# Side-chain replacements in a minibinder against a CinA N-terminal domain

A helical phenylalanine, with a tyrosine one turn along, is the most distinctive residue of the site examined here. The target is the CinA N-terminal domain (molybdopterin binding motif) from Lactobacillaceae, and the binder is a 91-residue minibinder. All structures and binding outcomes described here are computed predictions, not measurements.

Target sequence: MDYQKLITKLNKQHLTITAVESLTGGTFQSELVKVPEAGNTYLGGFITYATESKSKILGISEEFVDQYGVVGKLPATEMAIHARQILDTDISISFTGAAGPDKLEGYPVGTVFIGIADRRQSSAHEYHFNGDSSEIVTQACQQGIDLLLNY

Starting binder: GPAPTVPEQAAELKAELEKALPGWEVEVEEADAARAARLLALVFPRPPVPEDGTYLVFKLHKGDEWRRIIENVSNPRKPEVVHYGLDDPDQ

Predicted complex (target, then binder):
Amino acid sequence: MDYQKLITKLNKQHLTITAVESLTGGTFQSELVKVPEAGNTYLGGFITYATESKSKILGISEEFVDQYGVVGKLPATEMAIHARQILDTDISISFTGAAGPDKLEGYPVGTVFIGIADRRQSSAHEYHFNGDSSEIVTQACQQGIDLLLNY
Amino acid sequence: GPAPTVPEQAAELKAELEKALPGWEVEVEEADAARAARLLALVFPRPPVPEDGTYLVFKLHKGDEWRRIIENVSNPRKPEVVHYGLDDPDQ
């Protein structure tokens, strides 16, 4: 239902979107494409689950990943920026974080960064969710919808 | 040894960015909370109010690509990135 609202909003504004998912593993994009008119706005996207896939698929430099990792405001922002540039969409959203069971790069389980980029500006948003990995992924996807609906 | 001064922190963080972003040019300025707030207001409709303290503002560019970093460096042992994103070079 919230995915329907997002696709309806993007269609009305004539905006295209892509997404790049690490911890969420394609869940956001899988739910998005269930909306019948998604094909008018969603151009496809990326699942950069492993560390090296962020460089290999998105072109984020290995030096950047070595210095700043894959969880944080900087990597979330760069994931969104690179994804948008590759597909030349109006908007992109990225998801990276620690879904558990272990913390990642010093971040506690449940820490998720969501990046948003358009042609002129970008931002990263930090969240702390409770629950197991499945619950964390679900909350992250819902938070991504909420961010985009209020964009 | 003693904690780094703000200019020493700026130089160190600039060098880290240059290493992580090959081919990017990095400029840094020291800023207060009021400057940080003005820059955040360019990006966020309801920007977070930055804590009082000392900040570093980085402008990064490669070709026509621009980035801005705002870091709270009031605690030299725990610099904190407040914002990283696209930059408008005319701002």

Each variant is compared with the parent sequence, the best design up to that point, and only beneficial replacements are carried forward.

## 1. Valine 82 to glutamine

Replacing valine 82 with glutamine, in the binder's fourth strand, is predicted to be deleterious. Neither the parent sequence nor the variant can be placed reliably on the target, so contacts offer no explanation.

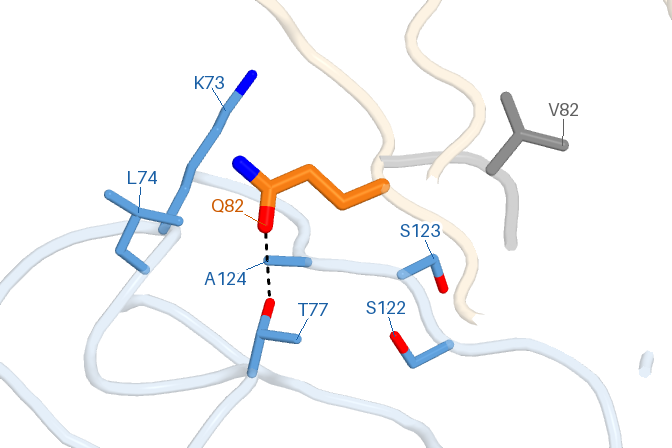
Valine 82 (gray, old binder laid onto the new pose) to glutamine (orange), with target residues in blue, including Lys73, Leu74 and Thr77. In every panel, a dashed line is a polar contact in that particular model; only those that persist from model to model count as bonds in the text.

## 2. Tyrosine 84 to leucine

On the same strand, tyrosine 84 to leucine is also predicted to be deleterious. The binding mode remains uncertain, and the decline cannot be traced to any interaction.

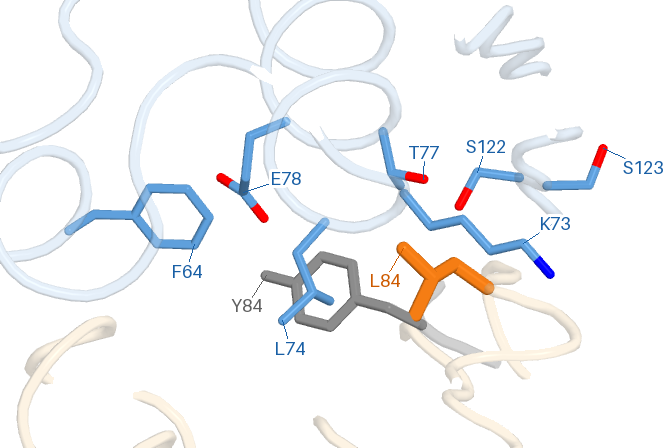
Tyrosine 84 to leucine, with target Phe64, Leu74, Thr77 and Glu78.

## 3. Aspartate 87 to isoleucine

The loop replacement aspartate 87 to isoleucine is predicted to be strongly beneficial and is carried forward. The binder now adopts a credible pose, although Ile87 only grazes target Arg120. So slight a contact hardly explains the gain, which may instead come from removing a charge or altering the loop's preferred shape.

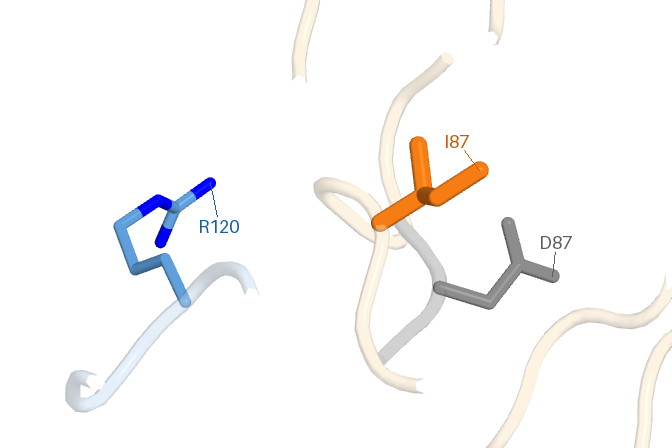
Aspartate 87 to isoleucine, with target Arg120.

## 4. Aspartate 88 to glutamate

At the next loop position, aspartate 88 to glutamate is predicted to be deleterious. Both acids form a salt bridge with target Arg120, but binder Val43 loses its packing against target Ser123. The longer side chain may preserve the charge pair at the cost of a small shift elsewhere.

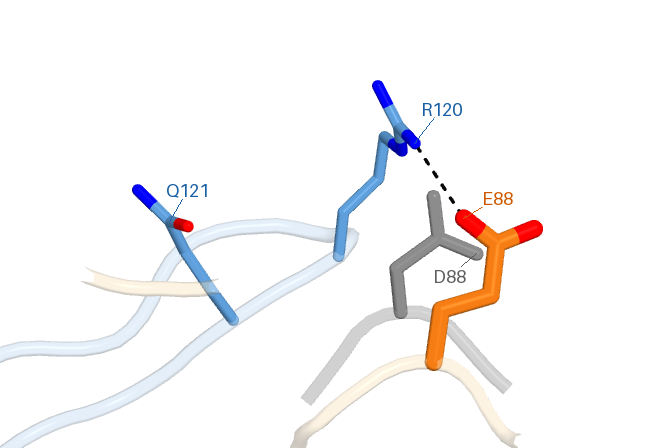
Aspartate 88 to glutamate, with target Arg120 and Gln121.

## 5. Glutamate 16 to asparagine

Glutamate 16 to asparagine, in the binder's first helix, has a deleterious predicted effect. Glu16 lightly brushes target Gln67 and Tyr68, whereas Asn16 rests against Gln67, and binder Ala20 gains packing with target Phe64. However, binder Val43, Phe44 and Tyr84 lose their packing with target Ser123, His125 and Phe64, respectively, which appears to outweigh the local gains.

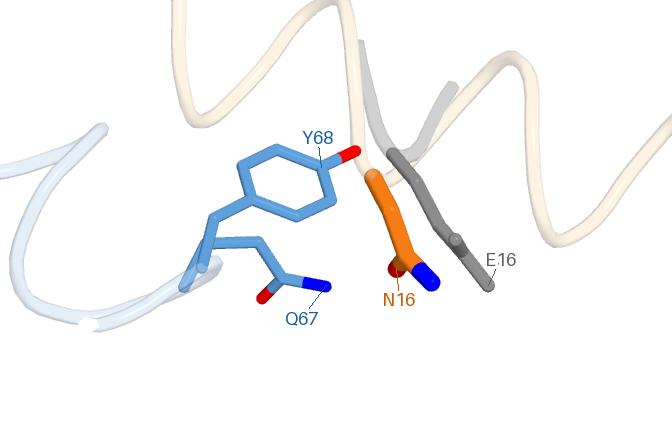
Glutamate 16 to asparagine, with target Gln67 and Tyr68.

## 6. Arginine 67 to phenylalanine

In the binder's third strand, arginine 67 to phenylalanine is predicted to be strongly deleterious. The arginine forms a salt bridge with target Glu78 and lies against target Ile81, while the variant has no dependable pose. An aromatic ring offers nonpolar surface but no positive charge, suggesting that the ion pair helps position the binder.

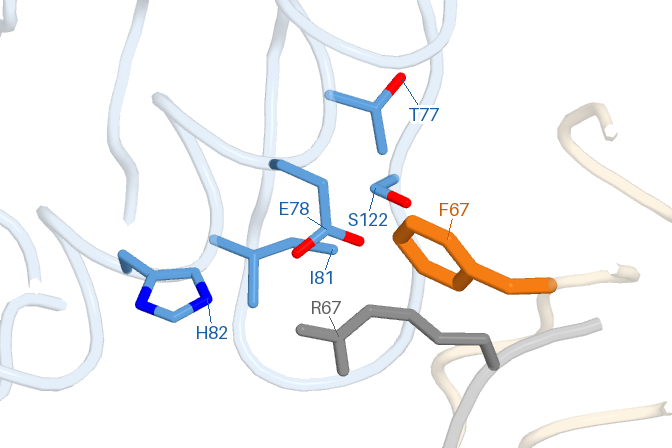
Arginine 67 to phenylalanine, with target Thr77, Glu78 and Ile81.

## 7. Tyrosine 84 to threonine

The prediction for tyrosine 84 to threonine is strongly deleterious. In the parent sequence, this strand residue nestles against target Phe64, Leu74, Thr77 and Glu78, with a backbone hydrogen bond to Thr77 and a further hydrogen bond to Glu78. With threonine, the binder no longer docks convincingly. Threonine keeps a hydroxyl group but probably lacks the reach and surface of the phenol ring.

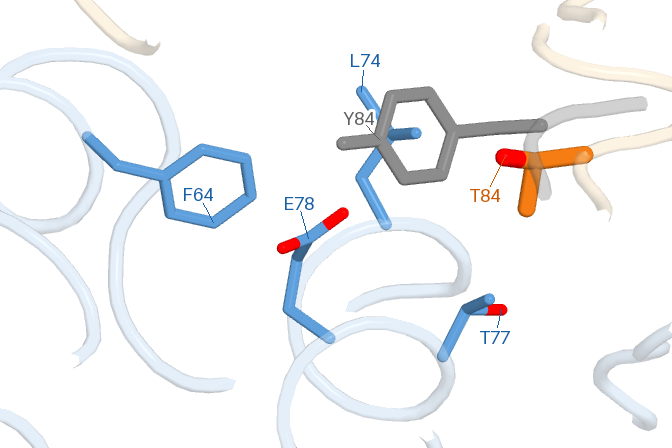
Tyrosine 84 to threonine, with target Phe64, Leu74, Thr77 and Glu78.

## 8. Histidine 83 to glutamine

Changing the adjacent histidine 83 to glutamine is predicted to be deleterious. His83 skims target Ser122 and Ser123, whereas Gln83 has no persistent partner. Binder Pro45 gains packing with target His125, but binder Val43 and Phe44 lose theirs with Ser123, and Phe44 also with His125. The histidine may therefore help seat that loop along the target strand.

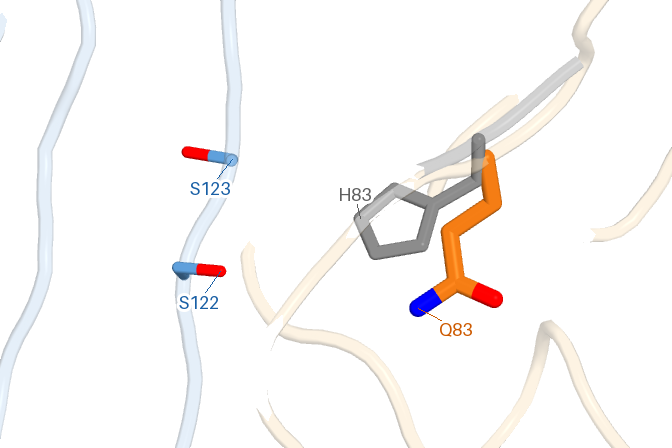
Histidine 83 to glutamine, with target Ser122 and Ser123.

## 9. Alanine 20 to lysine

Alanine 20 to lysine, in the first helix, is predicted to be strongly deleterious. Ala20 fits against target Gln67 and Tyr68, while its backbone forms hydrogen bonds with target Ser61 and the backbone of Phe64. The variant cannot be positioned with confidence, plausibly because so close an approach leaves no room for a long, charged side chain.

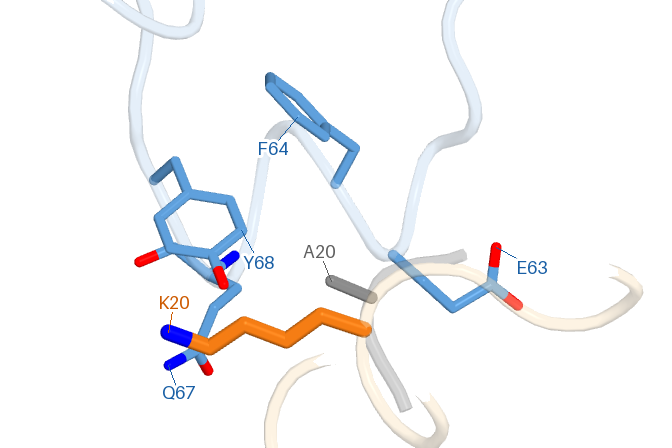
Alanine 20 to lysine, with the variant laid onto the earlier pose beside target Glu63, Phe64, Gln67 and Tyr68.

## 10. Alanine 20 to leucine

A strongly deleterious effect is likewise predicted for alanine 20 to leucine. Leucine still meets target Gln67 and Tyr68, but the backbone hydrogen bonds at this position disappear, and binder Leu21 and Pro22 lose their packing with target Phe64 and Glu63. Farther away, binder Leu42 loses a backbone hydrogen bond to target Gln121, while binder Asp88 gains one to target Arg120. Since both lysine and leucine fare badly, bulk is a likelier cause than charge.

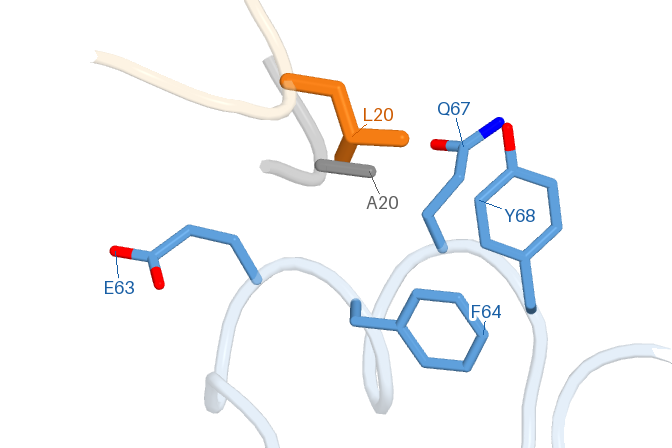
Alanine 20 to leucine, with target Glu63, Phe64, Gln67 and Tyr68.

## 11. Leucine 42 to asparagine

Leucine 42 to asparagine, in a binder loop, is predicted to be beneficial and enters the parent sequence. The backbone hydrogen bond to target Gln121 gives way to a glancing contact. Binder Phe44 gains packing with target Asn150 and Tyr151, and binder Pro45 with target His125. In exchange, binder Val43 and Phe44 leave target Ser123, and binder Ala20 loses its bond to target Ser61. Asparagine tolerates backbone conformations that leucine disfavors, so the benefit may come from a repositioned loop.

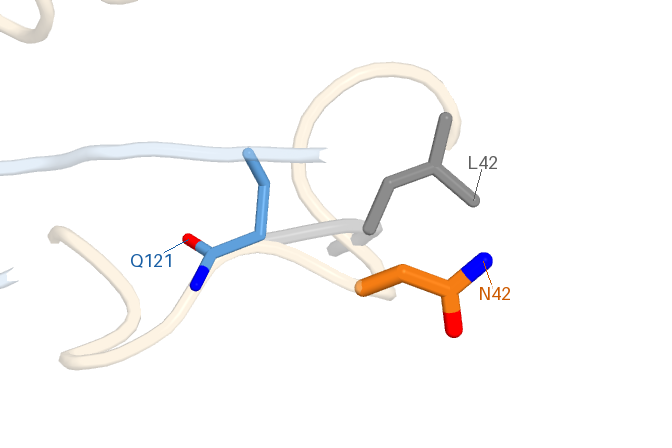
Leucine 42 to asparagine, with target Gln121.

## 12. Arginine 46 to methionine

Within the same loop, arginine 46 to methionine is predicted to be deleterious. Arg46 makes marginal contact with target His125, and methionine makes no lasting contact at all. This small difference leaves the result largely unexplained.

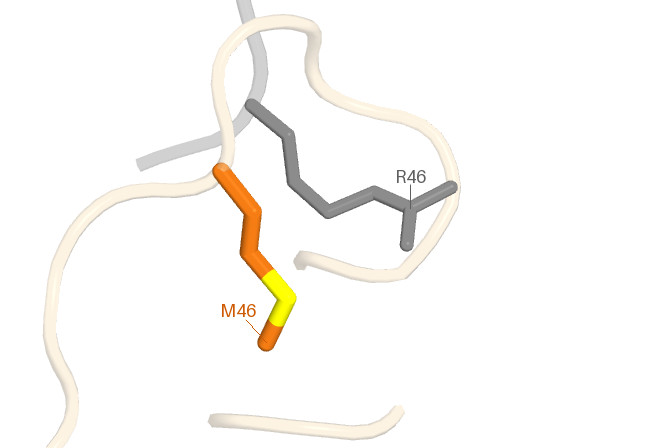
Arginine 46 to methionine, with no target residue near enough to be drawn.

## 13. Aspartate 88 to glutamate

Applied to the current parent sequence, aspartate 88 to glutamate is predicted to be beneficial and is retained. Either acid now only brushes target Arg120, so the contacts do not account for the gain. The same loop replacement is deleterious in variant 4, which lacks Asn42, showing that a replacement's value can depend on the rest of the binder.

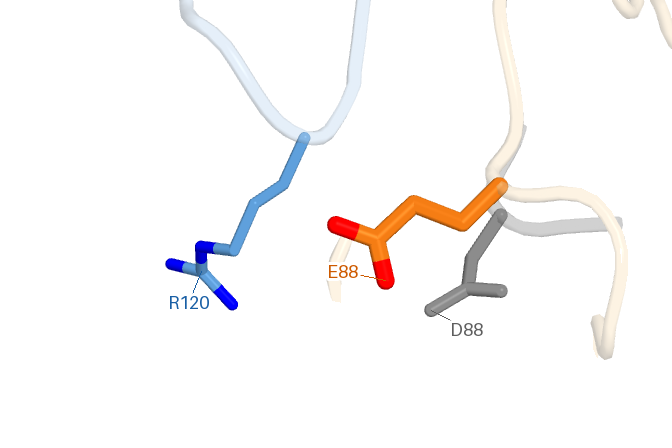
Aspartate 88 to glutamate, with target Arg120.

## 14. Arginine 46 to proline

For arginine 46 to proline, the predicted effect is deleterious. The faint contact with target His125 vanishes, and binder Phe44 loses its packing with target Ile116 and Leu147 and its backbone hydrogen bond to Gln121. Proline's constrained backbone may distort the loop, although the result with methionine suggests that arginine itself also contributes.

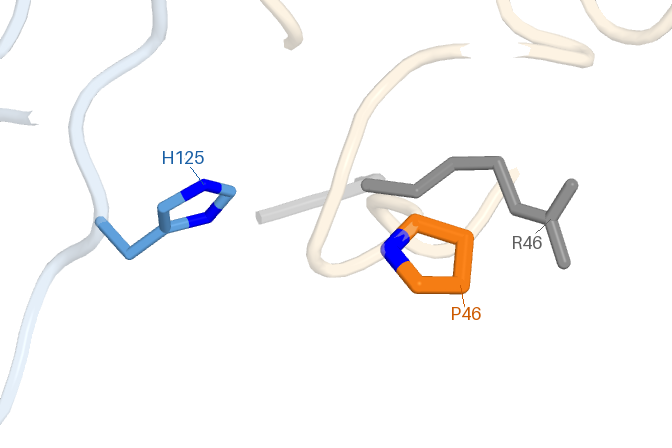
Arginine 46 to proline, with target His125.

## 15. Phenylalanine 44 to tyrosine

The loop replacement phenylalanine 44 to tyrosine is predicted to be neutral, and the parent sequence stands. Both residues sit against target Ile116, Leu147, Asn150 and Tyr151 and form a backbone hydrogen bond to Gln121. Tyrosine adds a hydrogen bond to the backbone of Leu147, which perhaps only repays the cost of taking its hydroxyl out of water.

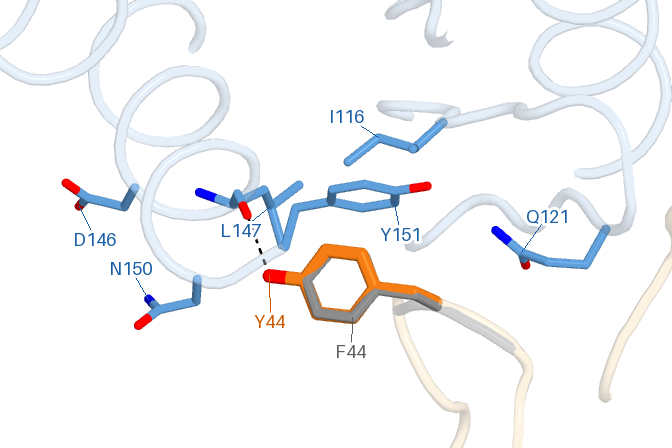
Phenylalanine 44 to tyrosine, with target Ile116, Gln121, Leu147, Asn150 and Tyr151.

## 16. Isoleucine 69 to leucine

In the third strand, isoleucine 69 to leucine is predicted to be beneficial and is kept. Ile69 has no stable contact with the target, whereas Leu69 just reaches target Leu74. Binder Leu17 and Val81 gain packing with target Tyr68 and Lys73, respectively, and binder Ala20 recovers its bond to target Ser61, although binder Pro45 loses a backbone hydrogen bond to target Ser123. Moving the side-chain branch outward may let the binder settle better against the target's helices.

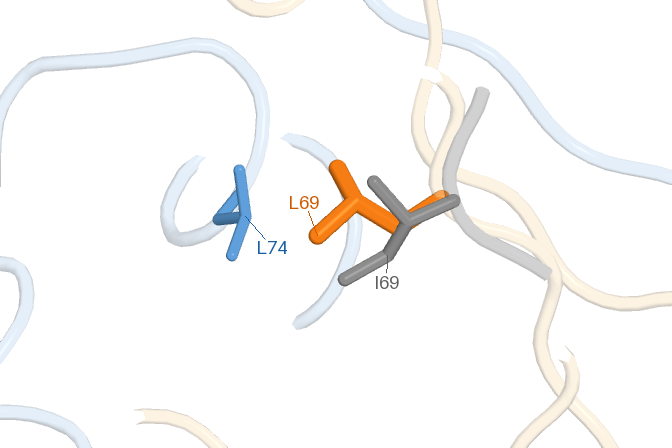
Isoleucine 69 to leucine, with target Leu74.

## 17. Tyrosine 84 to lysine

Tyrosine 84 to lysine, in the fourth strand, is predicted to be strongly deleterious. Tyr84 lies against target Leu74, Thr77 and Glu78 and forms hydrogen bonds with the latter two, whereas the variant has no reliable placement. Lysine could in principle pair with Glu78, but charge apparently cannot substitute for the broad, rigid ring.

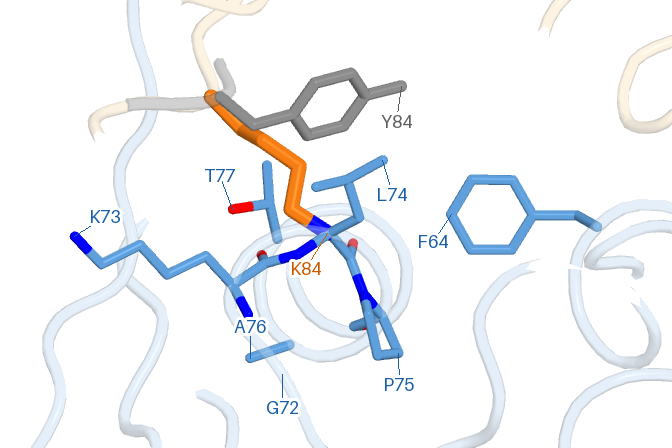
Tyrosine 84 to lysine, with the variant laid onto the earlier pose beside target Phe64, Lys73, Leu74 and Thr77.

## The resulting design and its interface

The best design overall is variant 16, which combines leucine 42 to asparagine, isoleucine 69 to leucine, aspartate 87 to isoleucine and aspartate 88 to glutamate. It is predicted to be far better than the starting binder, and its interface is modelled with confidence.

Final binder: GPAPTVPEQAAELKAELEKALPGWEVEVEEADAARAARLLANVFPRPPVPEDGTYLVFKLHKGDEWRRLIENVSNPRKPEVVHYGLIEPDQ

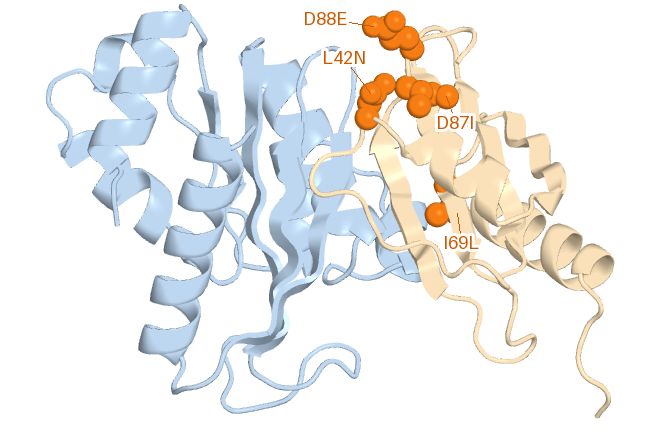
The whole final complex, with the target in pale blue, the binder in pale orange and side chains that differ from the start as orange spheres.

The predictions favor a binder that engages three regions. At the target helix bearing Leu74, Thr77, Glu78 and Ile81, they favor tyrosine at binder position 84, for packing and hydrogen bonding, and arginine at 67, for a salt bridge to Glu78. Binder Glu65, Val81, Val82 and Leu86 extend this patch. Beside target Phe64, Gln67 and Tyr68, they favor a small residue, alanine, at binder position 20, where the backbones meet, flanked by Glu16, Leu17, Leu21 and Pro22. Near target His125, Leu147, Asn150 and Tyr151, the contact comes from binder Pro45 and an aromatic ring at 44, where phenylalanine and tyrosine serve about equally.

At the binder's more lightly engaged positions, the predictions favor Asn42, Arg46, Leu69, His83 and especially Ile87, with Glu88 preferred only once Asn42 is present. They weigh most heavily against adding bulk at position 20, giving up the arginine at 67, or exchanging the ring at 84 for a short or flexible side chain.